Interviewer: The target is terpene synthase 10-like from Prosopis alba.

Its sequence is MVENFIETVGMAFQPQFGYFRRVVSKVHGMITIIDDIYDVHGSLEELILFTEVVNRWDINAMDELPDCMKISFLALNNFVNEVAFDFPKENGRNIIPHIKKVWADLCKSYLVEARWCKLP

The starting minibinder is DDELFEVKAGILLAARYGHLDPREVFEMVAEFVERNPDEDRFLELITLAIRIFAEFRRIRRRQRR

This is the structural model for those sequences.
């Protein structure tokens, strides 16, 4: 137990490789949650609203979402801001709109699948 | 572009034949990203990770059905 904790903390102190691994881990976690939302948690109406909130990145509209979707959108927003703040050196490219678009496109593809599963 | 395509194809193919679990997929993506720590490629690498993880879960979900 202590041995496992020390190994985990040791990985966190490796600057370049530790950082990218943590970002990948956060992406994996968010994908897991969002996949579950579209698979088992939302009604089609709720999924449509969530997809619109993500597509527009409309923070003011998230209060209309069910709690699990609101929490998920906040996690996406925190992720995008964290990565953009940590990587100010990516010259000539504002990464925020690009990452937001990737997440929005993903949610749209999940909505298409959800619509097909719910057709009579 | 070709390297990213080959990595994605390899992971998705292995997932379809049931040889990888979610932990192995995570490790393959993390290792690839760590091996290529170029700031200019960061957006490409994160976009790739998002797409691979999403597609892997989509494949596994369809296999359950």
């Amino acid at each position: 137990m202590v041995e496992n904790f020390i190994e985990t903390v040791g990985m966190a102190f490796q600057p370049q490789f530790g950082y990218f691994r943590r970002v990948v881990s956060k992406v994996h976690g968010m994908i897991t949650i969002i996949d579950d939302i579209y698979d088992v948690h939302g009604s089609l109406e709720e999924l449509i609203l969530f997809t619109e909130v993500v597509n527009r990145w409309d923070i003011n509209a998230m209060d209309e979402l069910p709690d699990c979707m609101k929490i998920s959108f906040l996690a996406l927003n925190n992720f995008v801001n964290e990565v953009a703040f940590d990587f100010p050196k990516e010259n000539g490219r504002n990464i925020i709109p690009h990452i937001k678009k990737v997440w929005a496109d993903l949610c749209k593809s999940y909505l298409v699948e959800a619509r097909w599963c719910k057709l009579p | 572009d070709d390297e990213l395509f080959e990595v994605k194809a390899g992971i998705l193919l292995a997932a379809r034949y049931g040889h990888l679990d979610p932990r192995e997929v995570f490790e393959m993506v993390a290792e690839f990203v760590e091996r290529n720590p170029d700031e200019d490629r960061f957006l490409e690498l994160i976009t790739l990770a998002i797409r691979i993880f999403a597609e892997f879960r989509r494949i596994r979900r369809r296999q359950r059905r």

Designer: All structures and outcomes here are computational predictions, assessed at the interface rather than measured.

Interviewer: Binder E34, in helix 2, forms a salt bridge with target R21. Does E34G strengthen the binder's hold?

Designer: No, predicted binding weakens. Glycine only grazes target F17, and binder F26 and V33 lose contacts, though others form. Losing the charge pair probably hurts in this setting.

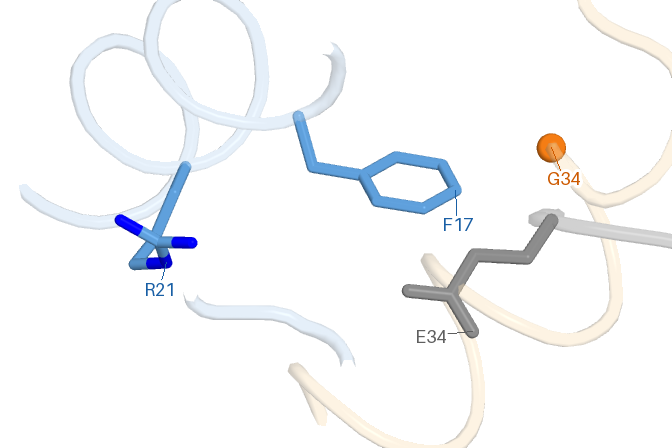
E34G near target F17 and R21, with the old side chain gray, the new orange and target residues blue. In every panel, a dashed line is a polar contact in that particular model; only those that persist from model to model count as bonds in the text.

Interviewer: In helix 3, binder F53 rests against target V24, V27, H28 and I31, while binder R57 pairs with target D35 and D36. Would F53L and R57S, plus E34Q, bind better or worse?

Designer: Far worse in the prediction, with no reliable placement. Removing an aromatic ring and several salt bridges together may be too much.

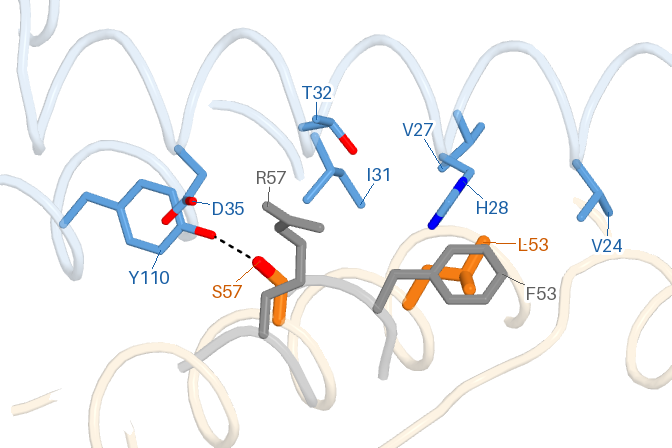
F53L and R57S near target V24, H28, I31 and D35.

Interviewer: Early in helix 3, binder F42 touches target F20, V83 and F87, and binder L43 touches target H98 and I99. Which binds more tightly, F42V with L43T or the incumbent?

Designer: Neither; their predictions look equivalent, so the starting design stays. The smaller residues lose target V83 and I99, but binder I46 gains target F79 and V83, perhaps compensating.

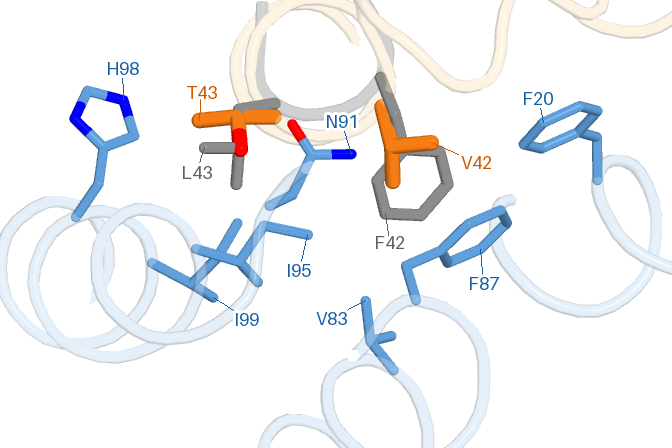
F42V and L43T near target F20, F87, H98 and I99.

Interviewer: Binder loop residue P37 leans on target F20. P37G with L43T: keep or toss?

Designer: Keep both; predicted binding improves greatly. Glycine only brushes F20, while threonine hydrogen-bonds to target E90 and touches target I95 and I99. Binder E34 trades its salt bridge for a hydrogen bond to target R21's backbone. A looser loop may help threonine settle, though neither mutation is tested alone.

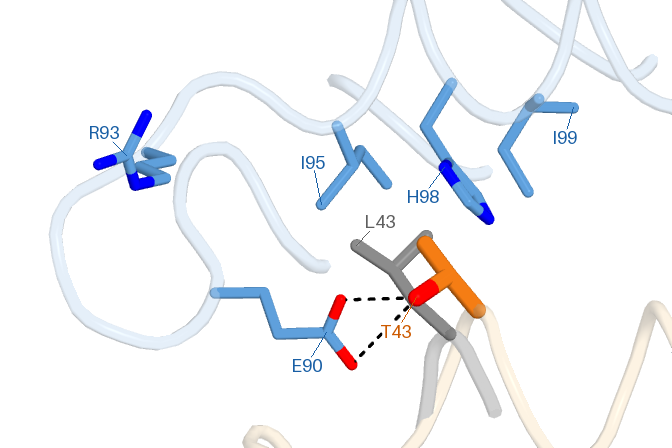
L43T near target E90, I95, H98 and I99.

Interviewer: Binder F42 now nestles among target F20, V23, V83, F87, I95 and I99. Is F42L worth synthesizing for tighter binding?

Designer: Probably not; predicted binding is unchanged. Leucine retains target F20, V83 and F87, suggesting the ring is dispensable. The incumbent stays.

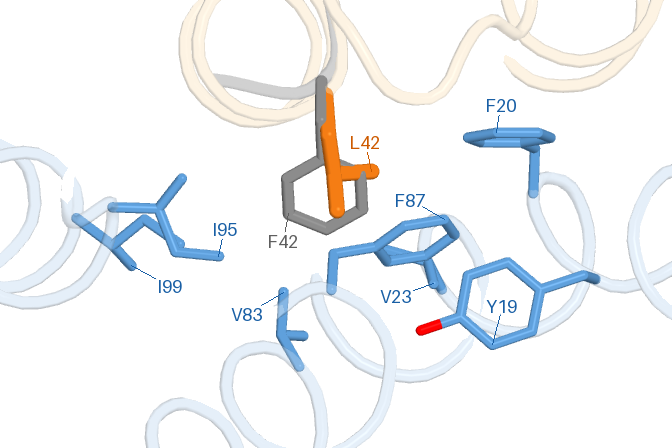
F42L near target F20, V83 and F87.

Interviewer: Binder V33 in helix 2 contacts target F20 and V24, loop residue E39 contacts target F87, and A49 in helix 3 skims target V27. Should I prioritize V33K, E39R and A49M together?

Designer: No, predicted binding falls sharply, and no dependable arrangement emerges. Lysine's charge against a hydrophobic patch is one possible cause, inseparable here from the other mutations.

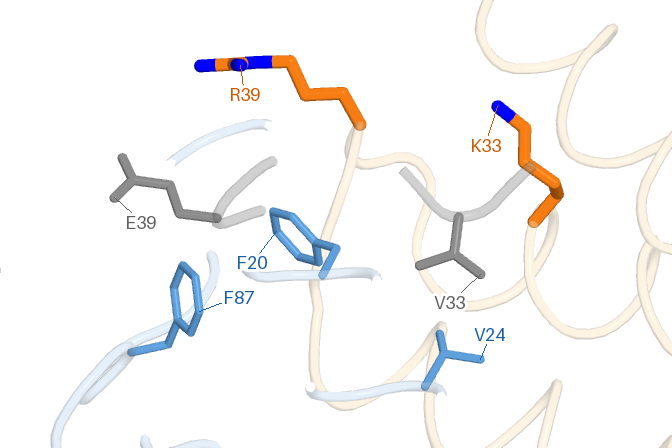
E39R and V33K overlaid on the earlier design's pose, near target F20, V24 and F87.

Interviewer: Binder R58, in helix 3, bonds with target S109 and E113. Does R58Y, with F53M and R57N at the neighboring hydrophobic and acidic patches, strengthen the hold?

Designer: No, modelled binding gets much weaker, and the placement is uncertain. Neutral replacements cannot form the arginines' salt bridges, which plausibly contributes.

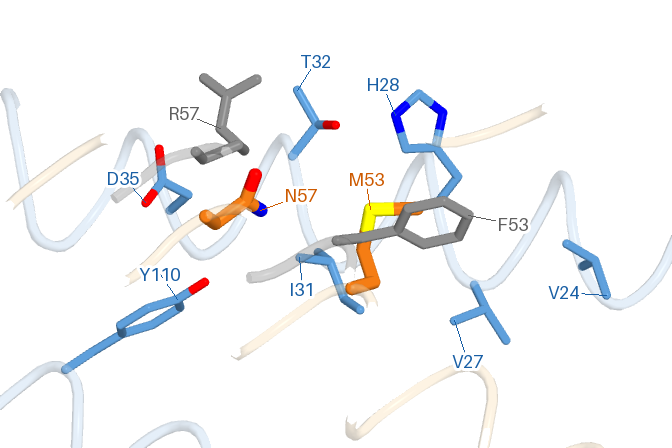
F53M and R57N near target V27, H28, I31 and D35.

Interviewer: Binder P22, in helix 2, has no consistent target contact. Would P22E bind better or worse than the incumbent?

Designer: Better, by prediction, so it carries forward. Glutamate lies against target H28 and hydrogen-bonds to it, probably helping by extending the interface.

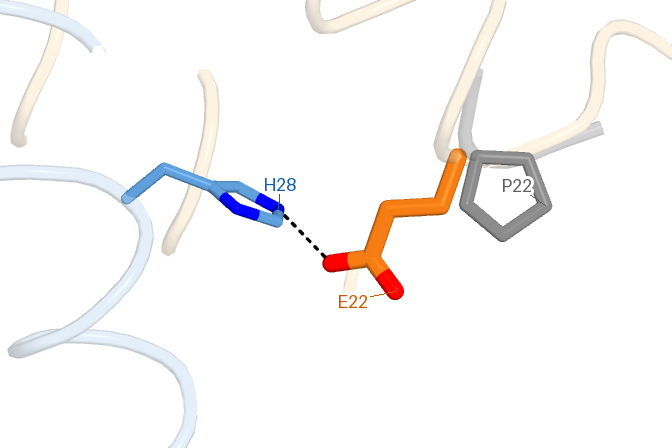
P22E beside target H28.

Interviewer: Binder E22 now holds target H28, E34 bonds to the target backbone at F20 and R21, and R57 still pairs with the target's aspartates. Which binds more tightly, a candidate with E22D, E34L and R57E, or the incumbent?

Designer: The incumbent, as modelled. Aspartate keeps the H28 hydrogen bond and leucine meets target F17, but binder E57 sits near target D35. Repulsion between those acids likely contributes.

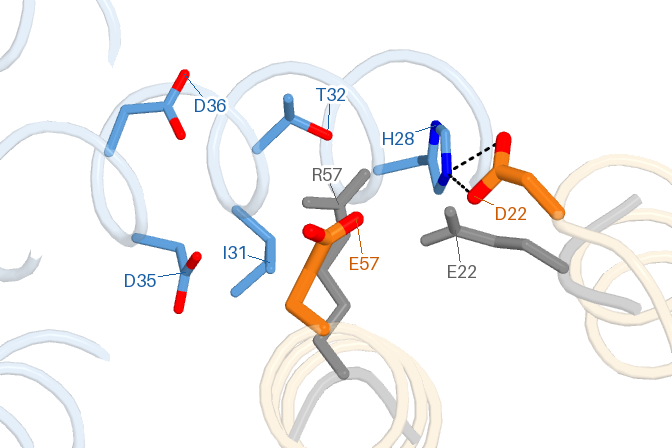
R57E and E22D near target H28, D35 and D36.

Interviewer: Binder F26, in helix 2, covers target V24, S25 and H28. F26I with R57S: keep or toss?

Designer: Toss; predicted binding worsens. Isoleucine reaches only target H28, and serine touches target D35 without salt bridges. Either loss could be responsible.

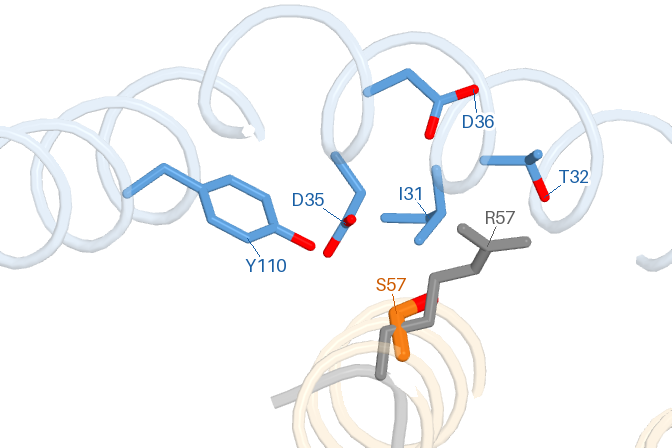
R57S near target T32, D35 and D36.

Interviewer: Binder loop residue D38 grazes target F20, E34 bonds to the target backbone, and F42 occupies the patch around target F87. Is a candidate with E34G, D38N and F42V worth making?

Designer: Likely yes; predicted binding improves, and all three carry forward. G34 and N38 make only glancing contact, while V42 touches target F20 and F87 and gains a backbone hydrogen bond with target E90. Binder V29 and A30 reach target V24, and binder R35 reaches target F17, suggesting helix 2 settles closer. E34G may cost less now because its salt bridge is already gone.

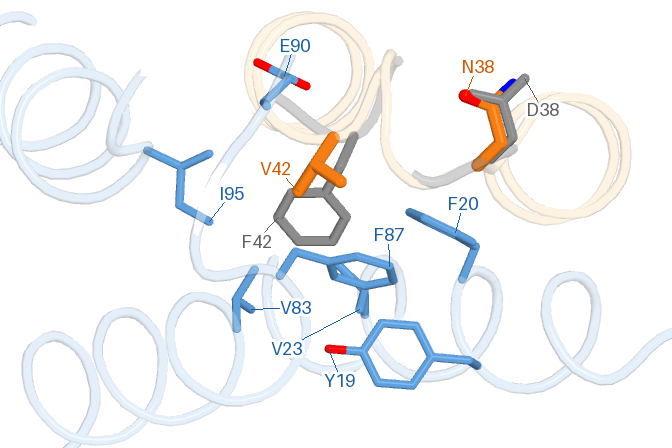
F42V and D38N near target F20, F87 and E90.

Interviewer: Binder E31 in helix 2 skims target F17 and R21, and loop residue D40 skims target E90 and N91. Should I prioritize E31D with D40E?

Designer: There's no particular reason to; computed binding is unchanged. Both remain acidic and peripheral. Backbone hydrogen bonds to target E90 disappear, apparently at little cost.

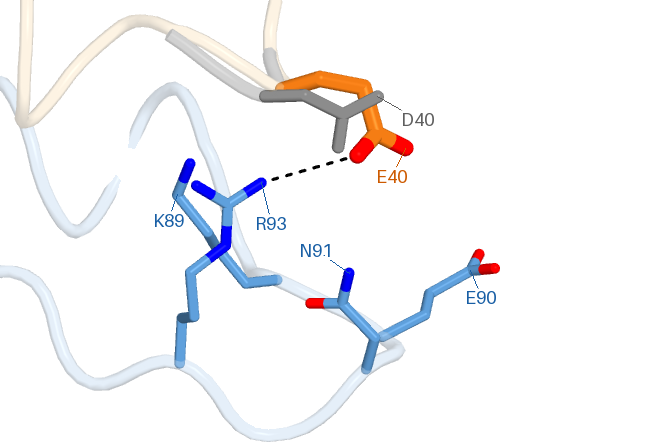
D40E near target E90 and N91.

Interviewer: Binder loop residue R41 has a backbone hydrogen bond with target E90, and binder F53 still spans target V24, V27, H28 and I31. Do R41N and F53Y, plus E31S, strengthen the hold?

Designer: No, predicted binding is far weaker. The mutated positions keep their contacts, though binder V29 and T43 lose some, so contacts hardly explain so large a drop. Burying tyrosine's hydroxyl is one possibility.

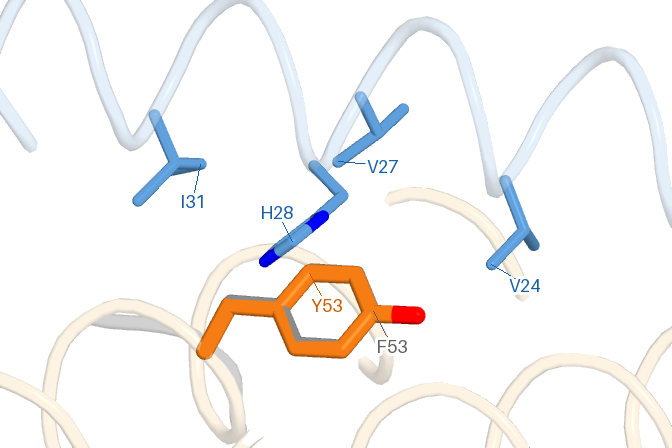
F53Y near target V24, V27, H28 and I31.

Interviewer: Binder R60, in helix 3, has no regular target partner, whereas F26 lies across target V24, S25 and H28. Would F26H, R41N and R60A together bind better or worse?

Designer: Much worse, as predicted. Histidine hydrogen-bonds to target S25 and H28 but loses V24, and neither N41 nor A60 holds a lasting contact. Polar bonds may be a poor substitute for phenylalanine's hydrophobic cover.

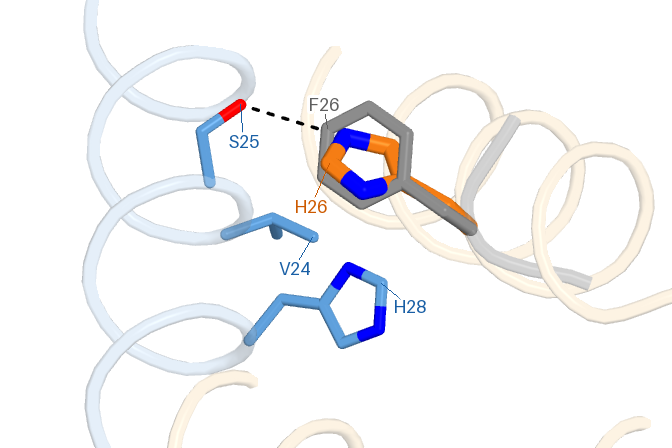
F26H near target V24, S25 and H28.

Interviewer: Binder R61, in helix 3, pairs with target D35 and E113. Which binds more tightly, R61K with the loop mutation D40S, or the incumbent?

Designer: Neither; predicted binding is similar. Lysine pairs with target D35 and D39, while serine stays peripheral. This acidic patch seems to accept either positive side chain.

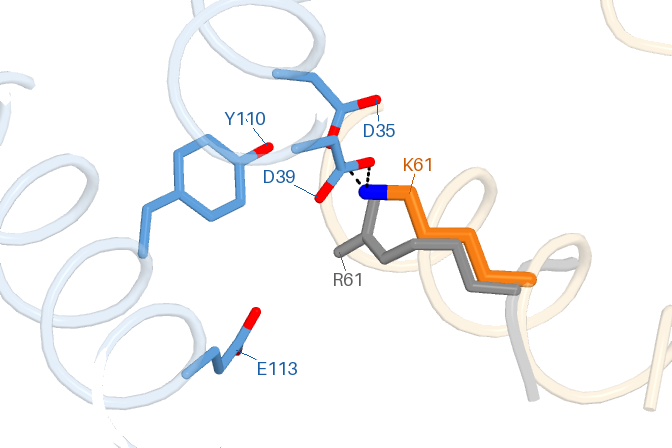
R61K near target D35, D39 and E113.

Interviewer: Now R61K comes with F26H, replacing the ring over target V24. Keep or toss?

Designer: Toss; predicted binding drops steeply, with no trustworthy bound arrangement. Suspicion falls on F26H, since R61K is tolerated alongside D40S and both histidine candidates fare badly.

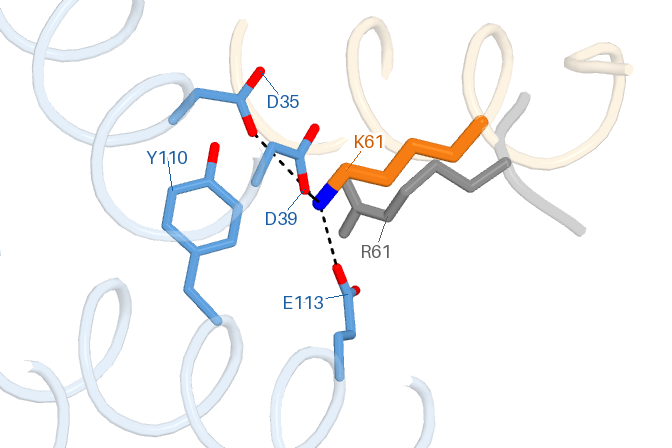
R61K near target D35, D39, Y110 and E113.

Interviewer: Binder I50, midway along helix 3, sits against target V27, V102 and W103. Is I50L worth synthesizing?

Designer: Probably not; expected binding is unchanged. Leucine adds target I31 and L106, but binder I46 loses target V83 and binder T47 loses target V102, possibly cancelling the gain.

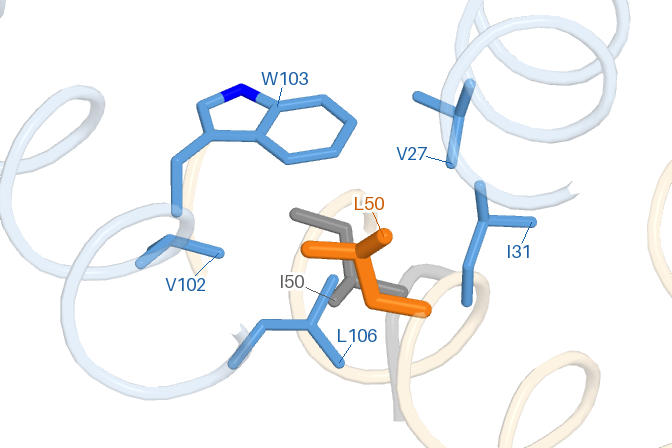
I50L near target V27, I31, W103 and L106.

Interviewer: In the binder's loop, E39 rests on target F87 and D40 brushes target E90 and N91. Should I prioritize E39P and D40S, with I50V beside target W103?

Designer: Not especially; predicted binding stays level. Proline retains F87, serine makes a backbone hydrogen bond with N91, and valine contacts target I31, V102, W103 and L106. That hydrophobic patch appears tolerant of size.

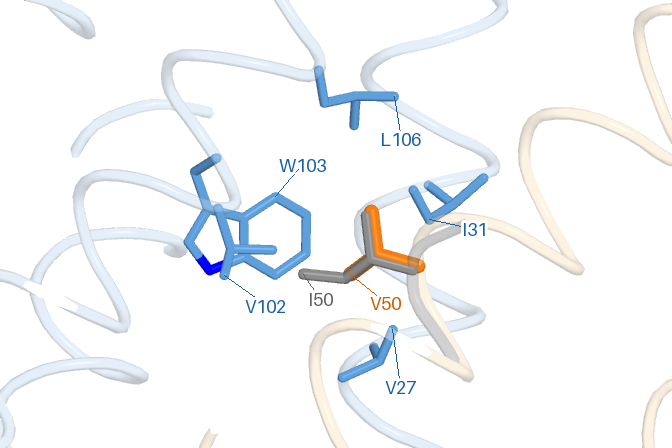
I50V near target I31, V102, W103 and L106.

Interviewer: Which design is best overall?

Designer: The one carrying P22E, E34G, P37G, D38N, F42V and L43T. It has a confidently modelled interface and is predicted to bind far better than the start.

Its sequence is DDELFEVKAGILLAARYGHLDEREVFEMVAEFVGRNGNEDRVTELITLAIRIFAEFRRIRRRQRR

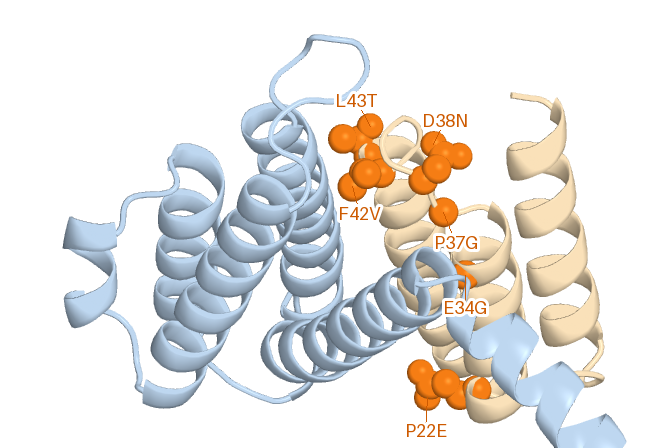
The final complex, with the target pale blue, the binder pale orange and side chains differing from the start as orange spheres.

Interviewer: What does this target want from a binder?

Designer: The predictions favor a hydrophobic center with polar edges. Binder F26 and F53 cover the target helix around V24 and H28, with V33 against target F20. Binder position 42 accepts phenylalanine, leucine or valine, and position 50 accepts isoleucine, leucine or valine.

At the edges, they favor binder E22 against target H28, the only gain isolated to one mutation, and G37 together with T43 near the target's E90 loop. Positive side chains at binder positions 57, 58 and 61 suit target D35, D36 and E113, with lysine acceptable at 61.

They discourage replacing binder F26 or F53, neutralizing or reversing R57, and putting a charge at position 33, although those warnings all come from combined mutations.